The binder, an antibody Fv, covers a surface of peptidyl-prolyl cis-trans isomerase C where loops, helices and strands bring hydrophobic side chains together with polar and charged ones.

Target: MARASARHILVKTREEAEKLKQRLEKGEDFAVLAKKYSLCPSKKQGGDLGEFGPGQMVKAFDDVVFKKALLTIHGPVKTRFGFHLIQTLYRS

Starting design: VH: EVKLHQSGAELVNPGASVKISCKAPGYEFTINTIEWVKQRPGHGLEWIGEIILYFRFKNYNEKFKDKATFTADTSSNTAYMQLSSLTSDDSAVYYCAKDFLRYWGQGTTVTVSS VL: DIELTQSPSSMYASLGERVTITCKASQDIKDDLNWFQQKPGKSPKTLIYHATKLMDGVPSRFSGSGSGQDYSLIISSLEFEDMGIYYCLQQASIILTFGGGTKLELK

Modelled complex:
Amino acid sequence: MARASARHILVKTREEAEKLKQRLEKGEDFAVLAKKYSLCPSKKQGGDLGEFGPGQMVKAFDDVVFKKALLTIHGPVKTRFGFHLIQTLYRS
Amino acid sequence: EVKLHQSGAELVNPGASVKISCKAPGYEFTINTIEWVKQRPGHGLEWIGEIILYFRFKNYNEKFKDKATFTADTSSNTAYMQLSSLTSDDSAVYYCAKDFLRYWGQGTTVTVSS
Amino acid sequence: DIELTQSPSSMYASLGERVTITCKASQDIKDDLNWFQQKPGKSPKTLIYHATKLMDGVPSRFSGSGSGQDYSLIISSLEFEDMGIYYCLQQASIILTFGGGTKLELK
């Protein structure tokens, strides 16, 4: 059974997500930005979601984690919760 | 097939509370979701709400936000829904489901005496 | 809330017939739609997720189609065990809603 580990930042608007993505690409710390700006309670752990299997997330999130490149910051990804910036840390 | 096991049927007095359990054998709840659904006889399905463990969200249908409370115990892989201030309108079969309504429990019948 | 309107509310069909059940959403739900089957006295069973994806163990005679606001569940050749009530559900908003159901009975 495939497993993956990921972290994310959840914000309300695409514009906010784009601005944070630019800051991440310029080298700002993902965990610091998650703690400061994320709307998800996972912000307290720097956006870390731990480990999970395929199909356990909403589809748009799941597709990134199990199909897109590791370690790259992906997004903004729209879900029914808002806009996510996602980094898959490993996948087995 | 159905992989979730729910607690047994409940016959309760008006005004009381009931707590329904939903156990997922062999699953880790730190990244899982559990949804709760109500079905009254002759009615369709109503979504009560969800607990999303990996985001630590609890989302309630507005109709049920003062009726239902969701909790989870990750060490036992068990989610719970407490229904409070029961009335006859709460008599129904209650289902839990996981992974965004992909897998369902067997249902728990709650009967509120009149 | 996003409303889902299922059609028909009930129907009779013969073994071997192609059956189509529709679900219309009040707004674009971007394929975030599931289909469920509930047989008498049983819990619901998920047939299709993400509009077109079959759950493991679901017979290939079931398929889903549609996009935007208009979705269909198709049974290519009806079998006796397909009797029951079929529901659609949208997962496009924070509040999830079910369609009213379609009761499928054999002639």
């Amino acid at each position: 059974m495939a497993r993956a580990s990921a972290r994310h930042i959840l914000v309300k608007t695409r514009e906010e997500a784009e601005k944070l993505k630019q800051r991440l690409e310029k080298g700002e710390d993902f965990a610091v930005l998650a703690k400061k700006y994320s709307l998800c309670p996972s912000k307290k752990q720097g956006g870390d979601l731990g480990e999970f299997g395929p199909g356990q997330m909403v589809k748009a999130f799941d597709d990134v984690v199990f199909k897109k490149a590791l370690l790259t910051i992906h997004g903004p990804v729209k879900t029914r919760f808002g806009f996510h910036l996602i980094q898959t840390l490993y996948r087995s | 097939e159905v992989k979730l096991h729910q607690s047994g049927a409940e016959l309760v007095n008006p005004g009381a509370s009931v707590k329904i359990s939903c156990k997922a054998p062999g699953y880790e709840f730190t990244i899982n979701t559990i949804e709760w659904v109500k079905q009254r006889p002759g009615h369709g399905l109503e979504w009560i709400g969800e607990i999303i463990l990996y985001f630590r969200f609890k989302n309630y249908n507005e109709k049920f936000k003062d009726k239902a409370t969701f909790t989870a115990d990750t060490s036992s892989n068990t989610a719970y829904m407490q229904l409070s201030s029961l009335t006859s309108d709460d008599s129904a079969v209650y289902y839990c489901a996981k992974d965004f309504l992909r897998y369902w429990g067997q249902g728990t019948t709650v009967t509120v005496s009149s | 809330d996003i409303e889902l309107t299922q059609s028909p509310s009930s129907m009779y069909a013969s073994l071997g017939e192609r059956v189509t059940i529709t679900c219309k959403a009040s707004q674009d739900i971007k394929d975030d739609l599931n289909w469920f089957q509930q047989k008498p006295g049983k819990s619901p069973k998920t047939l299709i997720y993400h509009a077109t994806k079959l759950m493991d163990g679901v017979p290939s005679r079931f398929s889903g189609s549609g996009s935007g606001q208009d979705y269909s569940l198709i049974i290519s050749s009806l079998e006796f065990e397909d009797m029951g009530i079929y529901y659609c559900l949208q997962q496009a908003s924070i509040i999830l809603t079910f369609g009213g159901g379609t009761k499928l009975e054999l002639k």

Every structure and binding outcome here comes from computation, not experiment. Numbering runs sequentially along each chain. Binder residues carry VH or VL, and all others belong to the target.

At the start, VH Phe55 and VH Phe57 lie against Cys40 and Phe81, VH Phe100 covers Met57 and Val58, and VH Glu50 forms a salt bridge with Arg80. Each mutant is made from, and compared with, the best design so far, called the reference.

## VH T30I + I31F, VL S93G + I94R

VH Ile31 touches Glu51, Phe52 and Gln56, while VH Thr30 has no lasting contact. VL Ser93 grazes Arg80, which hydrogen-bonds to the VL Ile94 backbone. What's the verdict on these four mutations?

Unfavourable, with much weaker predicted binding. No reliable placement on the target emerges, so no single mutation can be blamed.

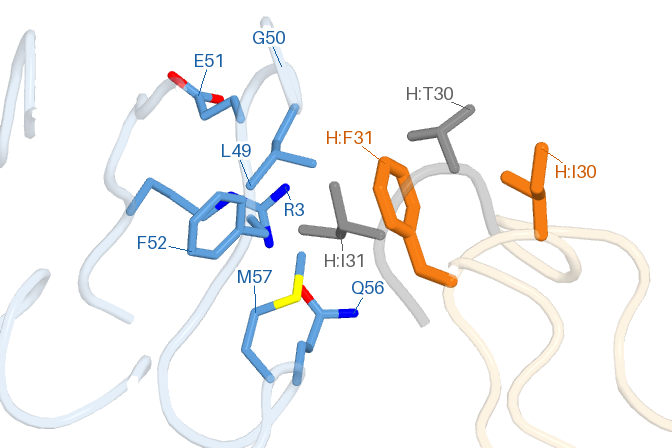
VH I31F + T30I near Glu51, Phe52 and Gln56, with old side chains gray, new ones orange and target residues blue. Throughout, dashed lines are the polar contacts of just the one model drawn; a bond that most other predictions lack is treated as absent in the text.

## VH N32Q, VL D32E

VH Asn32 rests on Gln56, and VL Asp32 has no stable partner. Does lengthening both undermine what the reference does well?

No, it builds on it, improving predicted binding, and both mutations are kept. VH Gln32 still meets Gln56 and VL Glu32 stays unengaged, while VH Phe57 loses Leu10 and VL His50 loses Lys59. These contacts do not explain the gain.

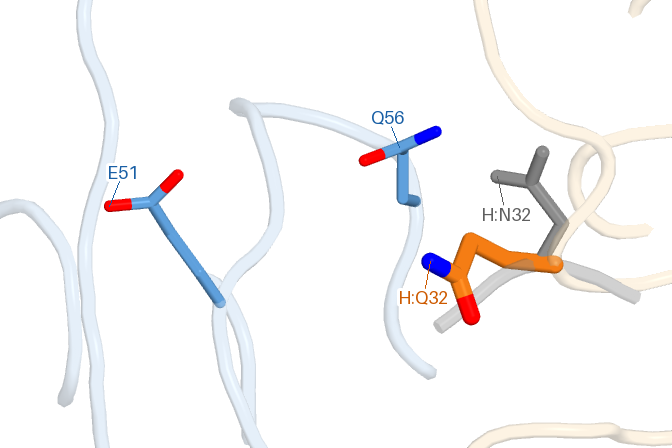
VH N32Q beside Glu51 and Gln56.

## VH F57W

VH Phe57 lies against Cys40, Pro41 and Phe81. I need a binder at least as good as the reference: does tryptophan clear that bar?

Yes, it is predicted to surpass it, and this becomes the reference. VH Trp57 keeps those partners and reaches Leu10, probably because its larger ring covers more hydrophobic surface. Nearby, VH Arg56 leaves Pro41 and hydrogen-bonds to Gln45 and the Asp48 backbone.

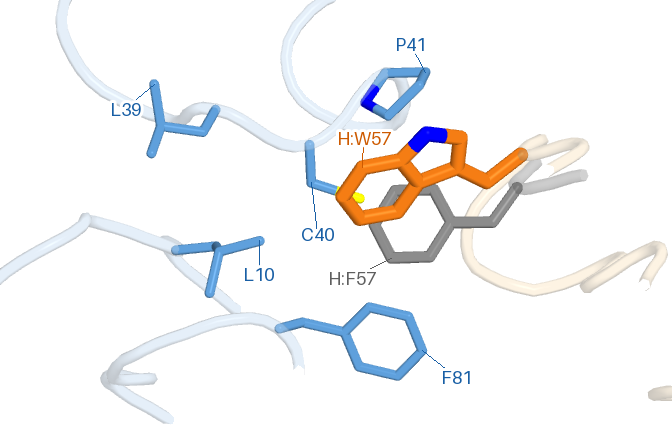
VH F57W with Leu10, Cys40, Pro41 and Phe81.

## VH R56L + W57I + D99E, VL A92S

VH Arg56 bonds to Gln45 and Asp48, and VH Trp57 spans the patch around Pro41. VH Asp99 skims Gly55 and Gln56, as VL Ala92 does Arg80. What's the verdict on replacing all four?

Unfavourable: modelled binding drops sharply. In a shifted pose, VH Leu56 touches Pro41, VH Ile57 retains only Phe81, VH Glu99 meets Gln56 and VL Ser92 still skims Arg80. Lost hydrogen bonds and reduced hydrophobic cover may both contribute.

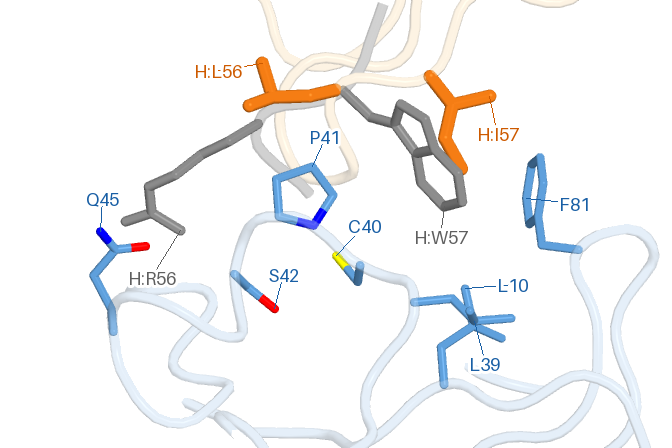
VH W57I + R56L near Pro41, Gln45 and Phe81.

## VH Q32N + R102M

In the current reference, VH Gln32 touches Gln56 and hydrogen-bonds to the Glu51 backbone, while VH Arg102 brushes Gly55. Does this pair of mutations undermine the interface?

Yes, severely, according to the prediction. Neither new residue holds a contact, and hydrogen bonds from VH Tyr54 to Gln56 and VH Arg56 to Gln45 disappear. Asparagine may be too short to reach Glu51, though its effect is not isolated.

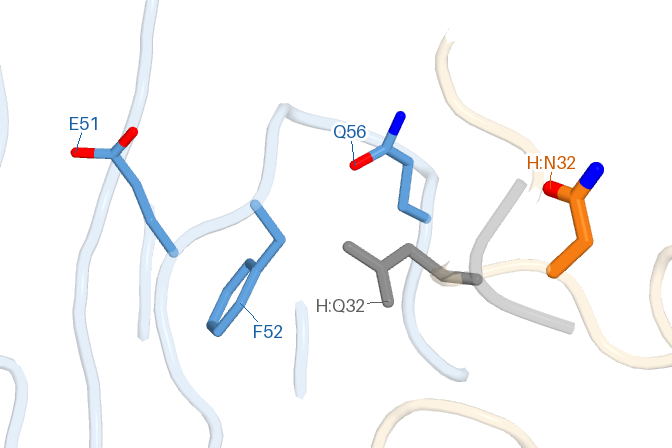
VH Q32N beside Glu51, Phe52 and Gln56.

## VH R102M

VH Arg102 only brushes Gly55. If I need to match the reference, does methionine alone clear the bar?

No, predicted binding falls far short. VH Met102 makes no lasting contact, but losing so faint a touch hardly explains the drop. The positive charge may matter in a way the contacts do not reveal.

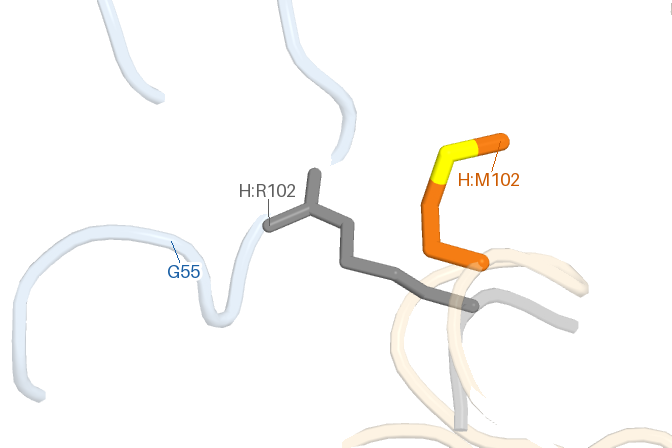
VH R102M next to Gly55.

## VH I31V + R56G + R102E, VL L96H

VH Ile31 now grazes Gln56, VH Arg56 bonds to Gln45 and Asp48, VH Arg102 skims Gly55, and VL Leu96 leans on Arg80. What's the verdict on this combination?

Unfavourable, with far weaker computed binding and no dependable pose. Stripping one arginine's side chain and reversing the other's charge are plausible causes, but cannot be separated from the rest.

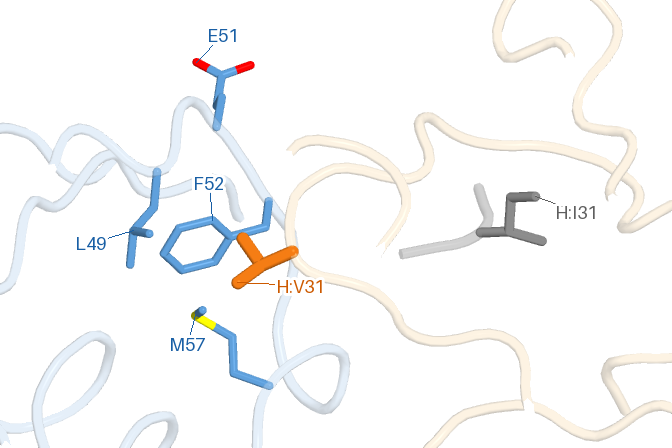
VH I31V, overlaid on the reference pose, near Leu49, Glu51, Phe52 and Met57.

## VH T30S + I31F + Y54R + F100L

Gln56 hydrogen-bonds to the VH Thr30 backbone and lightly touches VH Ile31. VH Tyr54 lies on Gln56 and Met57, bonding to the Gln56 and Val58 backbones, and VH Phe100 covers Met57 and Val58. Do these mutations undermine that arrangement's performance?

No, predicted binding improves greatly, and all four enter the reference. The pose shifts. VH Ser30 and VH Phe31 pair backbone to backbone with Glu51, and the new ring nestles against Leu49, Phe52 and Met57. VH Arg54 forms a salt bridge with Asp48, while VH Leu100 covers Gln56, Met57 and Val58. VH Phe29 gains Glu51 and Phe52, and VH Phe55 leaves His8 and Cys40 and gains Pro41.

Backbone pairing along the target's strand, supported by aromatic packing and complementary charge, probably underlies the gain, although no mutation earns individual credit.

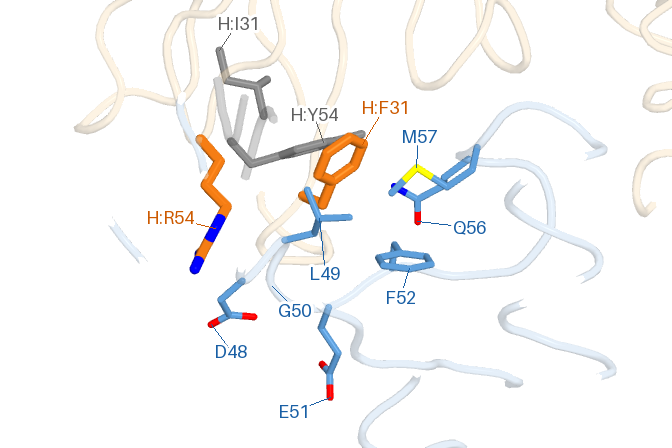
VH Y54R + I31F near Asp48, Leu49, Phe52 and Met57, with the earlier binder overlaid on the mutant's pose.

## VH W57Y

VH Trp57 still spans Leu10, Cys40, Pro41 and Phe81. I need binding no worse than the reference's: does tyrosine deliver?

No, it is expected to fall far short. VH Tyr57 keeps only Pro41, and a new hydrogen bond from VH Arg54 to the Leu49 backbone does not compensate. Like phenylalanine, tyrosine seems to cover this patch less well than tryptophan's double ring.

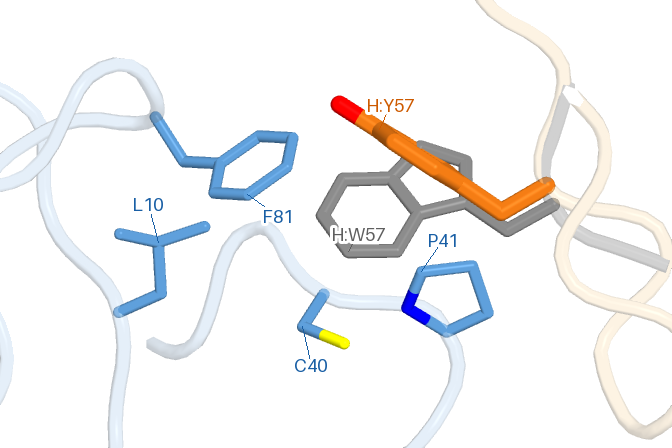
VH W57Y with Leu10, Cys40, Pro41 and Phe81.

## VH F31L + F55W + W57Y, VL I94R

VH Phe31 sits against Leu49, Phe52 and Met57, and VH Phe55 against Pro41, Ser42, Gln45 and Leu49. VH Trp57 and VL Ile94 share Phe81. What's the verdict on changing them together?

Unfavourable: predicted binding is much weaker, with no trustworthy pose to inspect. VH W57Y is already costly alone, and the others' contributions are unknown.

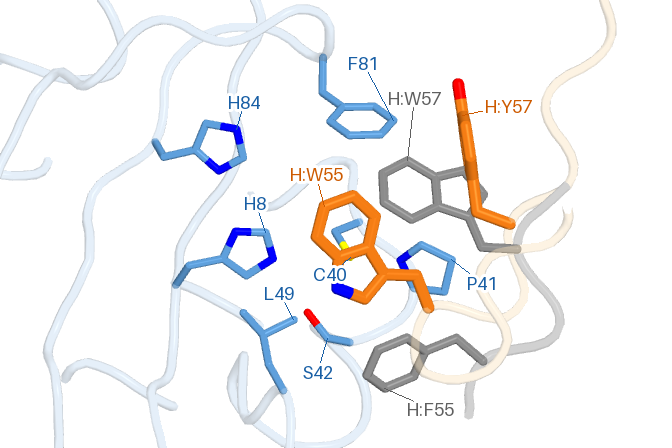
VH F55W + W57Y, overlaid on the reference pose, near Cys40, Pro41, Leu49 and Phe81.

## VH D99S

VH Asp99 now rests on Gln56 and hydrogen-bonds to it. Does serine undermine what the reference achieves?

Yes, modelled binding weakens. VH Ser99 merely grazes Gly55 and Gln56, and VL Gln91 loses Val58, although VH Arg102 gains a bond to the Gly55 backbone. The shorter, uncharged serine is probably a poorer partner for the Gln56 amide.

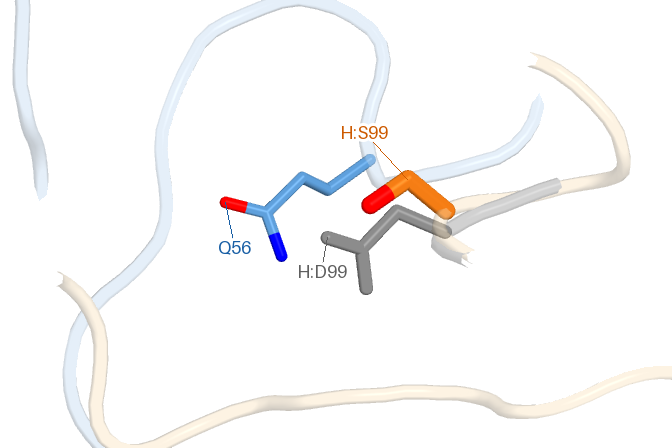
VH D99S beside Gln56.

## VL D56S + S93N

VL Asp56 has no persistent contact, and VL Ser93 just reaches Arg80. With the reference as my minimum, does this mutant clear the bar?

No, its predicted binding falls far below it, and its placement is uncertain. The sparse original contacts do not account for so large a loss.

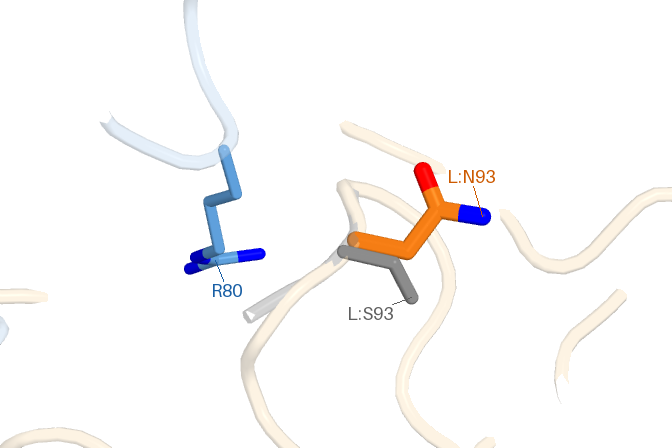
VL S93N next to Arg80.

## VH S30N + R54L + D99N, VL I94L

VH Ser30 bonds to the Glu51 backbone, VH Arg54 pairs with Asp48, VH Asp99 bonds to Gln56, and VL Ile94 touches Phe81. What's the verdict on this set?

Unfavourable, with a steep fall in computed binding and no settled pose. Leucine cannot form the Asp48 salt bridge, which is one possible cause among several.

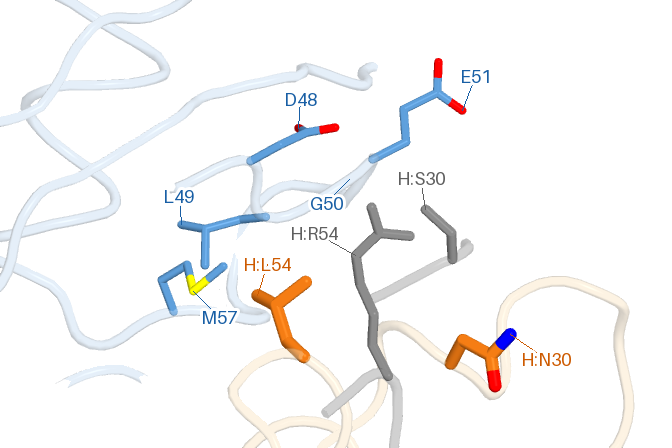
VH R54L + S30N, overlaid on the reference pose, near Asp48, Leu49 and Glu51.

## VL A92Q + L96A

Arg80 lies lightly against VL Ala92 and more fully against VL Leu96. Does enlarging the alanine and shrinking the leucine undermine the reference?

Yes, heavily, in the prediction, and no clear pose emerges. Glutamine might crowd Arg80, or alanine might leave it unsupported.

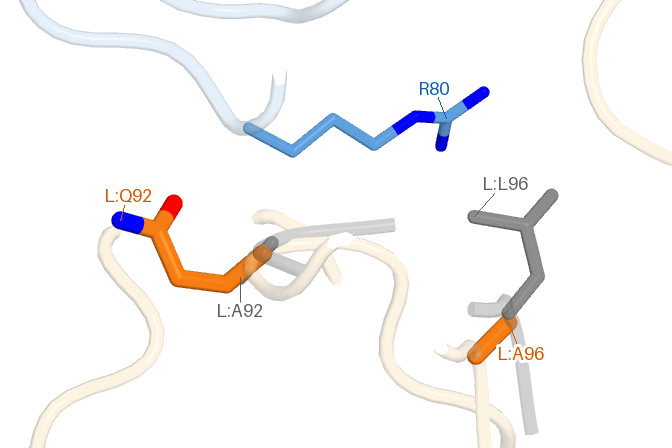
VL A92Q + L96A around Arg80.

## VH R54H + R102L

VH Arg54 pairs with Asp48 and touches Leu49, while VH Arg102 bonds to the Pro54 backbone and rests on Gly55. I need at least the reference's performance: does this mutant provide it?

No, it is predicted to fall far short. VH His54 holds no contact, and VH Leu102 keeps Gly55 but loses the hydrogen bond. VH Phe29 trades Arg3, Glu51 and Gly53 for Leu49 and Met57. Losing the arginines' polar interactions is the likely cost.

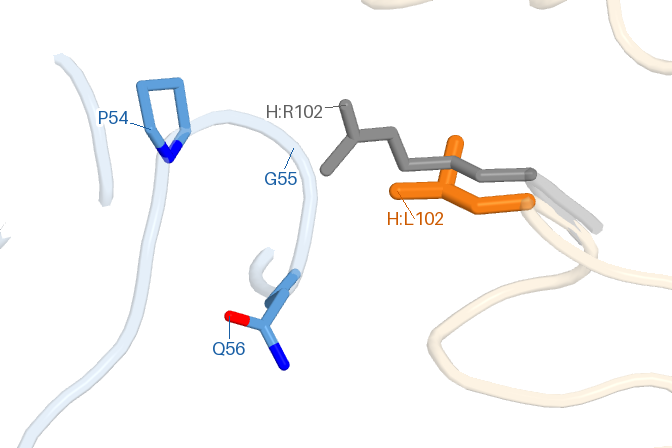
VH R102L near Pro54, Gly55 and Gln56.

## What does this target want?

The best design carries VH T30S + I31F + N32Q + Y54R + F57W + F100L and VL D32E. It is predicted to bind far better than the start, with a confidently modelled interface.

Final design: VH: EVKLHQSGAELVNPGASVKISCKAPGYEFSFQTIEWVKQRPGHGLEWIGEIILRFRWKNYNEKFKDKATFTADTSSNTAYMQLSSLTSDDSAVYYCAKDLLRYWGQGTTVTVSS VL: DIELTQSPSSMYASLGERVTITCKASQDIKDELNWFQQKPGKSPKTLIYHATKLMDGVPSRFSGSGSGQDYSLIISSLEFEDMGIYYCLQQASIILTFGGGTKLELK

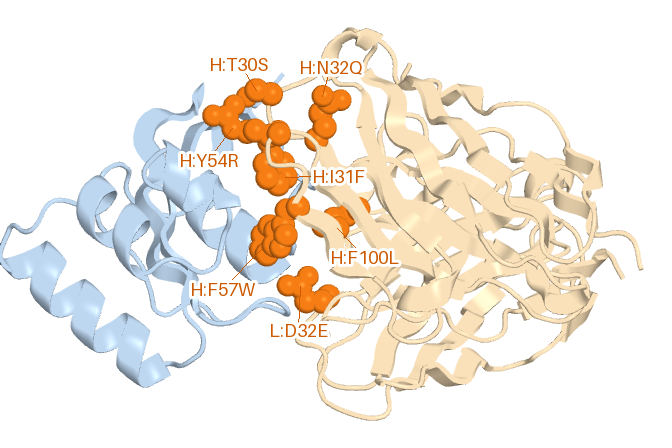
The final complex, with the target pale blue, the binder pale orange and side chains that differ from the start as orange spheres.

Judging by single mutations, the predictions favor VH Trp57 across Leu10, Cys40, Pro41 and Phe81, hydrogen-bonding VH Asp99 at Gln56, and positively charged VH Arg102 beside Pro54 and Gly55.

As a group, they also favor small VH Ser30 along the Glu51 backbone, aromatic VH Phe31 against Leu49, Phe52 and Met57, basic VH Arg54 opposite Asp48, and hydrophobic VH Leu100 over Met57 and Val58. VH Phe29 and VH Phe55 add aromatic packing, VH Glu50 and VL Leu96 hold Arg80, and VL Glu32 and VL His50 bond to the backbone around Lys59.

The predictions argue against shrinking VH Trp57 or VH Asp99 and against removing the charge of VH Arg102. With less certainty, since those mutations come in groups, they also discourage replacing VH Arg54 or disturbing the VL loop beside Arg80 and Phe81.